# Replacement by replacement: a nanobody against ADP-ribosylation factor 1

The target was ADP-ribosylation factor 1 from *Brassica rapa* subsp. *pekinensis*.

Target sequence: GILFTRMFSSVFGNKEARILVLGLDNAGKTTILYRLQMGEVVSTIPTIGFNVETVQYNNIKFQVWDLGGQTSIRPYWRCYFPNTQAVIYVVDSSDTDRIGVAKEEFHAILEEEELKGAVVLIFANKQDLPGALDDAAVTEALELHKIKSRQWAIFKTCAVKGEGLFEGLDWLSNTLKSGSG

Starting nanobody, numbered sequentially along the chain: EVQLVESGGGLVKPGGSLRLSCAASGRTSSIENEAWFRQAPGKEREFVSAINRDGRTYYADSVKGRFTISRDNAKNSLYLQMNSLRAEDTAVYYCAAMTSQTNMFFEKAYEYWGQGTLVTVSS

The predicted pose of the binder on its target:
Amino acid sequence: GILFTRMFSSVFGNKEARILVLGLDNAGKTTILYRLQMGEVVSTIPTIGFNVETVQYNNIKFQVWDLGGQTSIRPYWRCYFPNTQAVIYVVDSSDTDRIGVAKEEFHAILEEEELKGAVVLIFANKQDLPGALDDAAVTEALELHKIKSRQWAIFKTCAVKGEGLFEGLDWLSNTLKSGSG
Amino acid sequence: EVQLVESGGGLVKPGGSLRLSCAASGRTSSIENEAWFRQAPGKEREFVSAINRDGRTYYADSVKGRFTISRDNAKNSLYLQMNSLRAEDTAVYYCAAMTSQTNMFFEKAYEYWGQGTLVTVSS
């Protein structure tokens, strides 16, 4: 909406850009899109077992899907990698049983050649739930310090309340504005 | 709200040693990572070394084995011990700190910076 327009209006100019919003199922990705007051959400019809939610805002395309699932569908993800400026990775901080899987999927996606130039924003989401790991604990669990060649940041968020989202997106927009971060 | 002041720069011969200090004041309890960066004449500022709140240390490949970062929590001071100095270590050295969990190897991740201290390595 208006807030997002102000944050990103000068970052991409007329250049087409893509932002991926990724994470395991139930991490809160769709809630984040709703909290940002994004316009029309268009879903693909699931033909091979994965669904992509797309929001187009001017020249910027936000595309959202769940990581994990069958390895046979992963080559189809590559259709969405060109022109990707950023990856927003959403983690359920309270789901400690699956944080190891979240780590594996995270690092696998960042190895994709067409994503090597993307800036990474991590939301340690669901901070309102009991047992949620804080941002430092999620940083350790995801082994983020192994990422040396690209810019990343992690923010604590509660997407259902909208907490932390502005701070993370502000960091992202400022990092993208400088072109090199 | 964090203020950083470097000291200890100077002129030193190749093969020599120098110890830099960085005094931190203000809301130092909010610091997650502290680092040294350097900028040689005509070059972009580059990462040298970092230490996180837990005491884990990180080094650029060009300084590994020669430089040691350390922190004295009682004095709120960060140190860089530089041994086996070379001409290419000549630079202005900056102390930096961040309060967020971000990539510690990128200068733009750091919110607070000192004014810099010049290290010259010359025959």
């Amino acid at each position: 909406g208006i807030l997002f327009t102000r944050m990103f209006s000068s970052v991409f100019g007329n250049k087409e850009a893509r932002i991926l919003v990724l994470g395991l199922d139930n991490a809160g990705k769709t809630t984040i899109l709703y909290r940002l007051q994004m316009g029309e959400v268009v879903s693909t019809i699931p033909t091979i077992g994965f669904n992509v939610e797309t929001v187009q805002y001017n020249n910027i395309k936000f595309q959202v899907w769940d990581l994990g699932g069958q390895t046979s569908i992963r080559p189809y993800w590559r259709c969405y990698f060109p022109n990707t400026q950023a990856v927003i990775y959403v983690v359920d901080s309270s789901d400690t049983d699956r944080i190891g899987v979240a780590k594996e999927e995270f690092h696998a996606i960042l190895e994709e050649e067409e994503l090597k130039g993307a800036v990474v924003l991590i939301f340690a989401n669901k901070q309102d739930l009991p047992g949620a790991l804080d941002d430092a604990a999620v940083t350790e669990a995801l082994e983020l310090h192994k990422i040396k060649s690209r810019q990343w940041a992690i923010f604590k968020t509660c997407a259902v309340k909208g907490e932390g989202l502005f701070e993370g997106l502000d960091w992202l927009s400022n990092t993208l504005k400088s072109g090199s971060g | 709200e964090v203020q950083l002041v470097e000291s200890g720069g100077g002129l030193v011969k190749p093969g020599g040693s120098l110890r830099l200090s960085c005094a931190a004041s203000g809301r130092t309890s909010s610091i997650e990572n502290e680092a040294w960066f350097r900028q040689a004449p005509g070059k972009e500022r580059e990462f040298v070394s970092a230490i996180n709140r837990d005491g884990r240390t990180y080094y650029a490949d060009s300084v590994k084995g020669r430089f040691t970062i350390s922190r004295d929590n009682a004095k709120n001071s960060l140190y860089l011990q530089m041994n086996s100095l070379r001409a290419e270590d000549t630079a202005v050295y900056y102390c930096a700190a961040m309060t967020s969990q971000t990539n510690m190897f990128f200068e733009k991740a750091y919110e607070y910076w000192g004014q810099g201290t010049l290290v010259t390595v010359s025959s």

The structures and binding effects described here, however plausible, were computed rather than measured.

## F105V

Honestly, the F105V mutant looked like a step backward in predicted binding. This replacement in the nanobody's CDR3 loop exchanged a large aromatic ring for a small, branched side chain. Neither the starting design nor the mutant could be placed reliably on the target, so there were no contacts to explain the loss. The starting design remained the current lead.

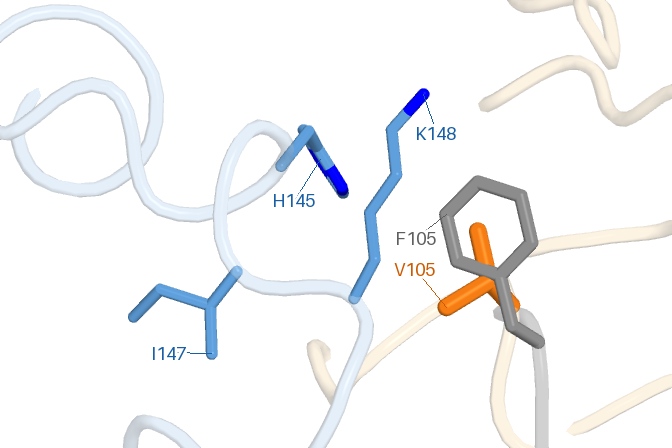
F105V near target H145, I147 and K148, with the old side chain in gray, the new one in orange and target residues in blue. Throughout, dashed lines are the polar contacts of just the one model drawn; the description keeps to bonds found in a majority of the models.

## F105Y

The modeled complex suggested that F105Y tightened binding relative to the current lead. Where the phenylalanine version had no dependable placement, the mutant settled on the target with Y105 against target K148.

Tyrosine keeps the aromatic ring and adds a hydroxyl. A ring can lie along the hydrocarbon stretch of a lysine while a polar tip tolerates water and nearby charge, which may be why tyrosine outdid both phenylalanine and valine. F105Y was carried forward.

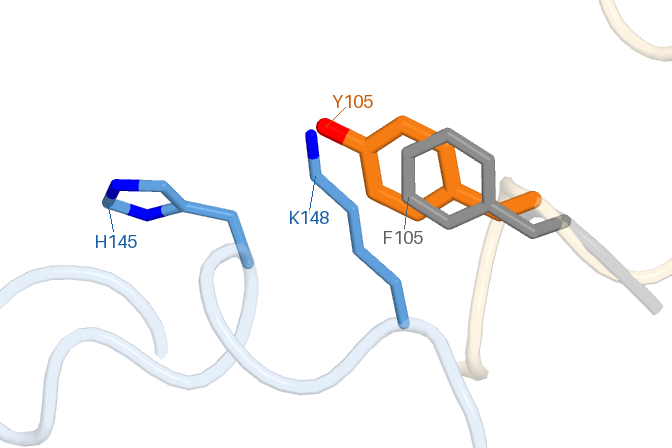
F105Y with target H145 and K148.

## R56E

Our calculations indicated that R56E, in CDR2, was roughly neutral toward complex formation. Binder R56 had rested against target E140 and formed a salt bridge with it. The replacement put a negative charge beside that glutamate, and binder D54 also came close to it.

Elsewhere, binder F106 lost contact with target S149, while binder Q101 gained contact with target D135 and A136. Those gains may have offset the repulsion, but the contacts did not clearly explain why a charge reversal cost so little. The current lead kept R56.

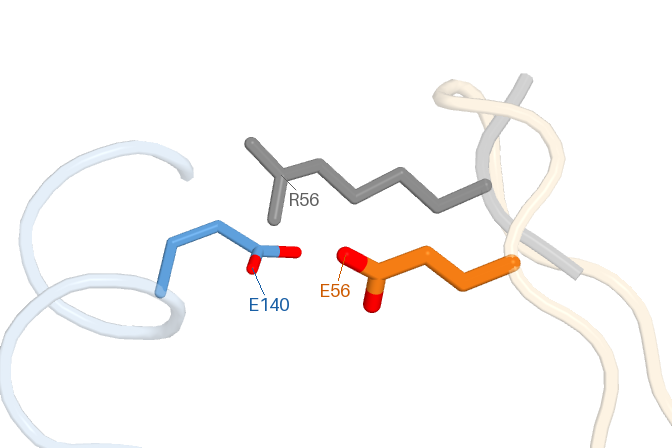
R56E with target E140.

## M104I

M104I, in CDR3, was predicted to be slightly favorable for binding. The methionine had made no lasting contact with the target, whereas the isoleucine leaned on target H145. Binder Q101 also picked up contact with target A136.

Isoleucine branches close to the backbone and has fewer conformations than methionine, so it plausibly offered the histidine ring a steadier nonpolar surface. M104I joined the current lead.

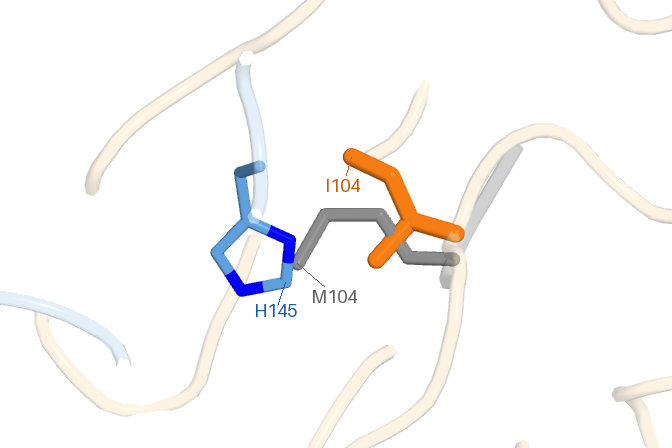
M104I with target H145.

## F106L/E111D

The model suggested that F106L/E111D, both in CDR3, left affinity for the target higher than before. Binder F106 had lain across target loop residues S149, R150 and Q151. The smaller leucine kept S149 and Q151 but gave up R150. Binder position 111 had no persistent target contact as either glutamate or aspartate.

Leucine may have fitted this loop more comfortably than a rigid ring, or the shorter acid may have influenced the shape of CDR3. Neither replacement was tested alone, so the credit could not be assigned. Both were carried forward.

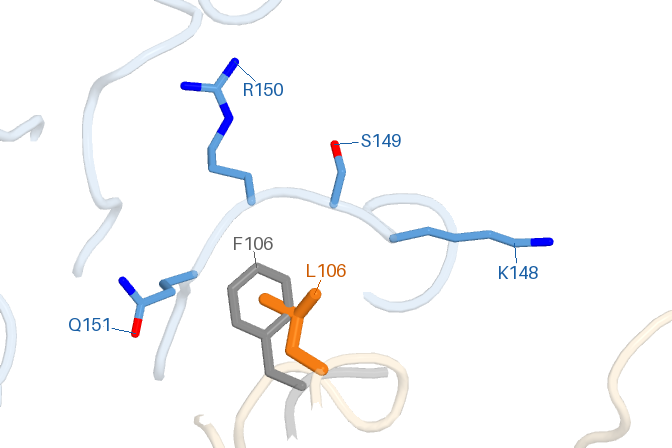
F106L with target K148, S149, R150 and Q151.

## Q101L/T102G/L106I

The computed outcome of Q101L/T102G/L106I for engagement of the target was an improvement. All three replacements lay in CDR3. Binder Q101 had touched target I154 and shared a backbone-to-backbone hydrogen bond with it. Leucine preserved both interactions and also reached D135 and A136 in a target helix.

Binder T102 had sat against target A153, while glycine only grazed target H145, W152 and A153. Binder I106 met target S149 and Q151, just as leucine had, and binder S100 gained contact with target F155.

One reading is that leucine suited the nonpolar side chains of target A136 and I154, while glycine gave the loop room to settle along the target strand. The individual contributions were not separated, and all three replacements entered the current lead.

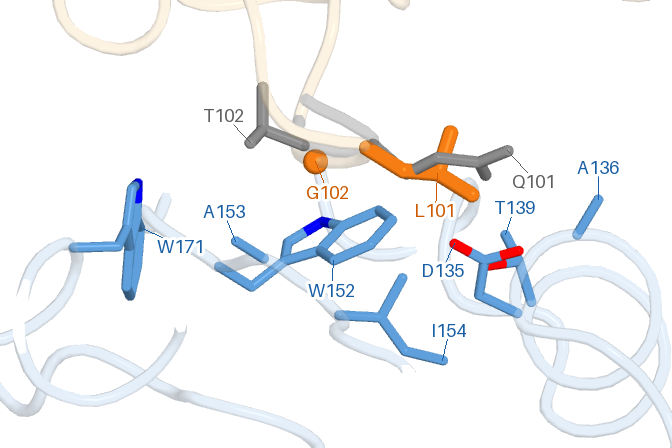
Q101L and T102G with target D135, A136, T139, W152, A153, I154 and W171.

## S100Q

In the predictions, the S100Q mutant honestly looked like an improvement. At this CDR3 position, serine had simply touched target F155. Glutamine kept that contact and added a hydrogen bond to the backbone of target I154. Binder Y105 also came to rest against target H145.

The longer side chain probably let its amide reach a backbone group that serine could not. Exposed backbone along a strand can offer polar partners even where the side chains are hydrophobic. S100Q was carried forward.

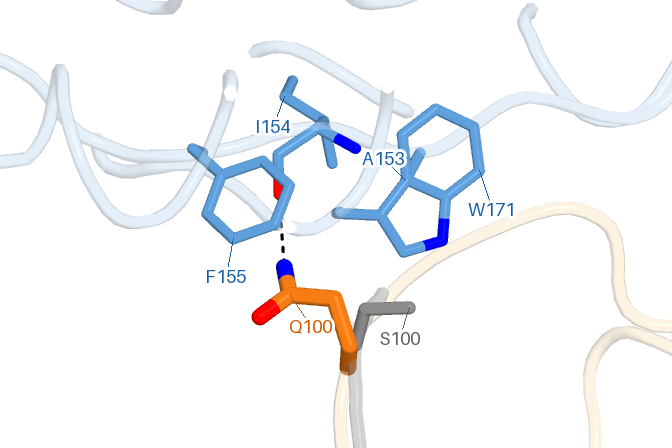
S100Q with target A153, I154, F155 and W171.

## N33A

The modeled complex suggested that N33A, in CDR1, did not appreciably change binding versus the current lead. Neither asparagine nor alanine engaged the target consistently there.

Small shifts appeared in CDR3. Binder Y105 traded its packing against target H145 for a hydrogen bond to that residue's backbone, and binder N103 stopped resting against target K148. These changes apparently balanced out or mattered little, and the current lead stayed as it was.

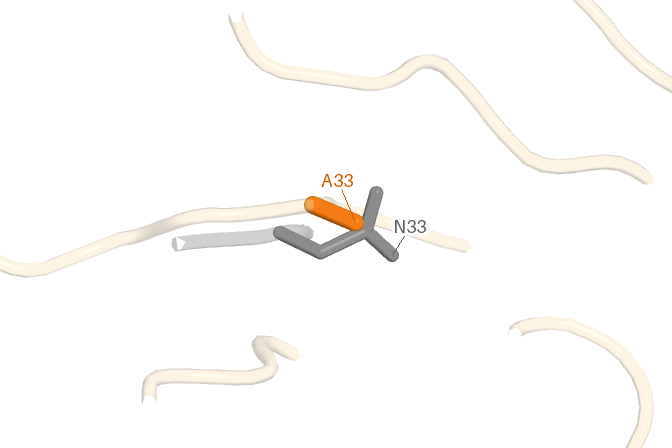
N33A, with no target residue near enough to be drawn.

## T99L

Our calculations indicated that T99L, in CDR3, slightly disfavored complex formation. Position 99 had no stable contact with the target before or after, yet the interface frayed elsewhere. Binder Q100 lost its hydrogen bond to the backbone of target I154, and binder Y58 and I104 both parted from target H145.

The bulkier leucine may have shifted the loop that presented its neighbors, an example of how a residue could matter without touching the target. The current lead kept T99.

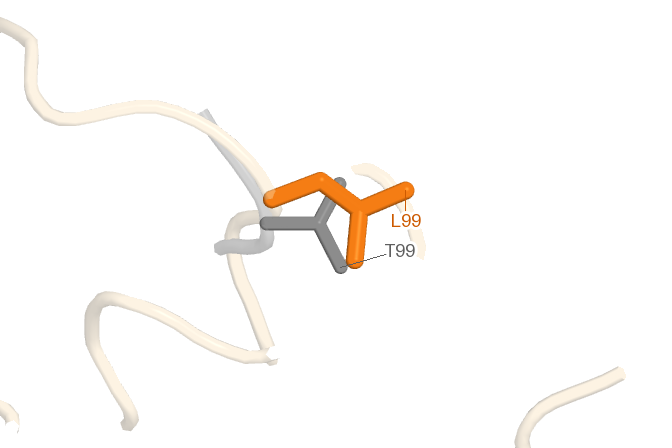
T99L, with no target residue close enough to appear.

## N33A/M98Q

N33A/M98Q was slightly favorable for predicted binding. Neither position 33 in CDR1 nor position 98 in CDR3 held a regular contact with the target, before or after. Packing was lost between binder N103 and target K148, and between binder Y105 and target H145, so the contacts did not explain the gain.

Because N33A alone had been neutral in the same background, the small benefit probably came from M98Q or from the pairing. Both replacements were carried forward.

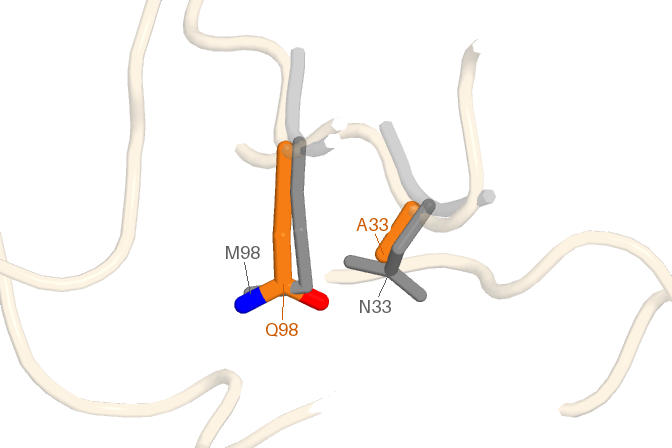
N33A and M98Q, with no target residue within drawing range.

## Q100R/I106L

The model suggested that Q100R/I106L, both in CDR3, left affinity lower than before. Arginine gave up the glutamine's hydrogen bond to the backbone of target I154 and its contact with target F155, and lay against target W171 instead. Binder L106 retained target S149 and Q151 and added R150.

The lost hydrogen bond was a plausible cause, although a cost from I106L could not be excluded. Touching more of the target loop did not rescue the mutant, and neither replacement was kept.

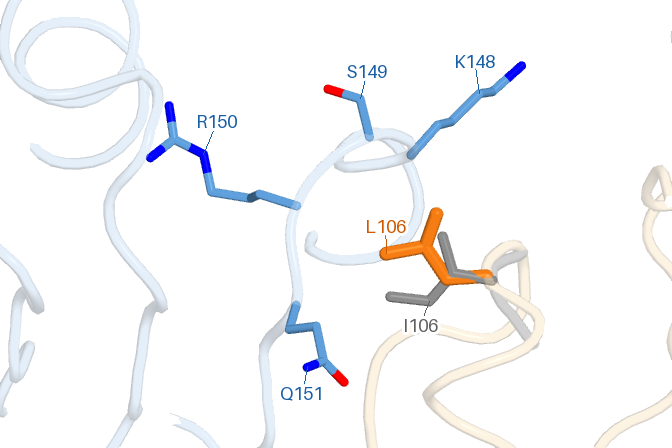
I106L with target K148, S149, R150 and Q151.

## Q100R/I104P

The predicted outcome of Q100R/I104P for engagement of the target was a large loss. Binder R100 contacted target F155 and W171 but lacked the glutamine's hydrogen bond to target I154. Where binder I104 had leaned on target H145, proline merely brushed target W152.

Further along CDR3, I106 lost target S149 and K108 lost target Q151. Binder R56 gained packing and a hydrogen bond with target H145, which did not compensate.

Proline restricts the backbone and removes its amide hydrogen, so it may have distorted the middle of the binding loop, adding to any cost from arginine. The current lead was unchanged.

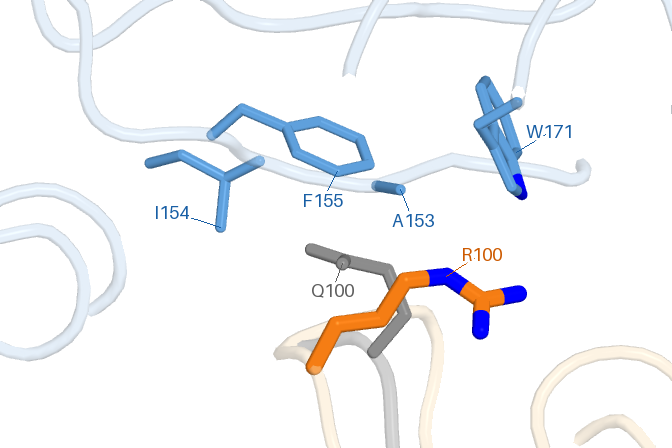
Q100R with target A153, I154, F155 and W171.

## N52Y/Q100R

Honestly, the N52Y/Q100R mutant looked like a step backward in the model. In CDR2, N52 had made no sustained target contact, and the much larger tyrosine only skimmed target T139 and W152. Binder R100 stayed against target F155 but again lacked the hydrogen bond to target I154.

The salt bridge from binder R56 to target E140 also disappeared, as did the contacts of binder I104 with target H145 and binder I106 with target S149. Either larger side chain could have nudged the nanobody out of position. Neither was carried forward.

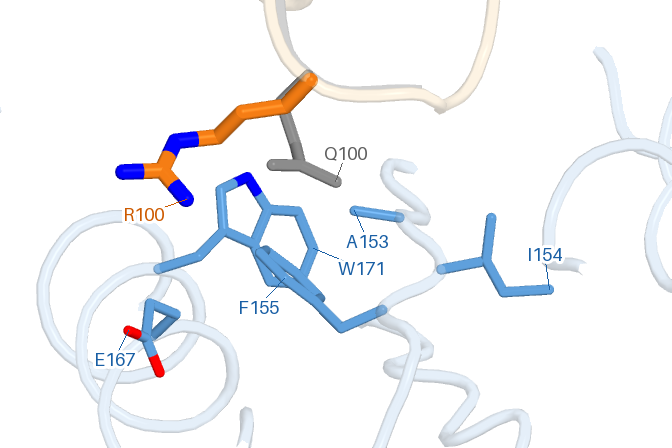
Q100R with target A153, I154, F155, E167 and W171.

## R56S/Q100R

The modeled complex suggested that R56S/Q100R loosened binding relative to the current lead. In CDR2, the short serine lost the arginine's packing and salt bridge with target E140. Binder R100 lay against target W171, without the glutamine's contact with target F155 or its hydrogen bond to target I154. Binder N52 gained a hydrogen bond to target H145.

Since R56E had been tolerated in an earlier background, suspicion fell mainly on Q100R. Every mutant containing it lost the same hydrogen bond and fared worse, although it was never tested alone. Both replacements were dropped.

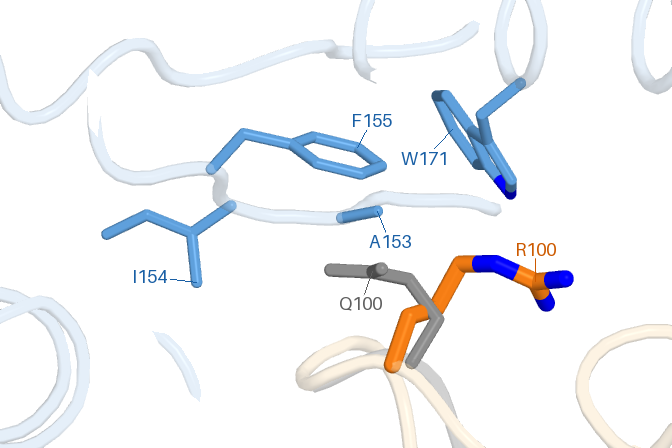
Q100R beside target A153, I154, F155 and W171.

## The resulting nanobody

The best design overall carried N33A/M98Q/S100Q/Q101L/T102G/M104I/F105Y/F106I/E111D. Its predicted binding was far better than that of the starting design, and its interface was modeled with confidence.

Final sequence: EVQLVESGGGLVKPGGSLRLSCAASGRTSSIEAEAWFRQAPGKEREFVSAINRDGRTYYADSVKGRFTISRDNAKNSLYLQMNSLRAEDTAVYYCAAQTQLGNIYIEKAYDYWGQGTLVTVSS

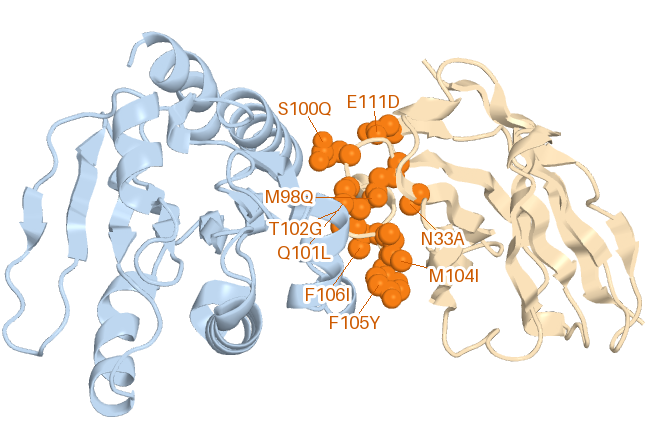
The whole final complex, with the target in pale blue, the binder in pale orange and the side chains that differ from the start as orange spheres.

## What the predictions favored for this target

The predictions favored a CDR3 that hydrogen-bonded to the target's backbone. Glutamine at binder position 100 reached the backbone of target I154 while touching F155. Leucine at 101 paired its own backbone with that of target I154 and rested against D135 and I154. Binder N103, which was never varied, bonded to the backbone of target I147, K148 and R150 and paired backbone to backbone with W152.

Around that core, the favored design had glycine at 102, a branched hydrophobic residue at 104 against target H145, tyrosine at 105 against target K148, and an aliphatic residue at 106 against target S149 and Q151. The choices at 100, 104 and 105 were supported by single replacements, and those at 101, 102 and 106 only by combinations.

Binder Y58 and K108 added contacts with target H145 and Q151, respectively. Binder R56 formed a salt bridge with target E140 that appeared dispensable, while binder D54 remained close to that same negative charge.

The predictions argued against valine or phenylalanine at 105 and, mildly, leucine at 99. They also disfavored the combinations that placed arginine at 100, most strongly the one that put proline at 104.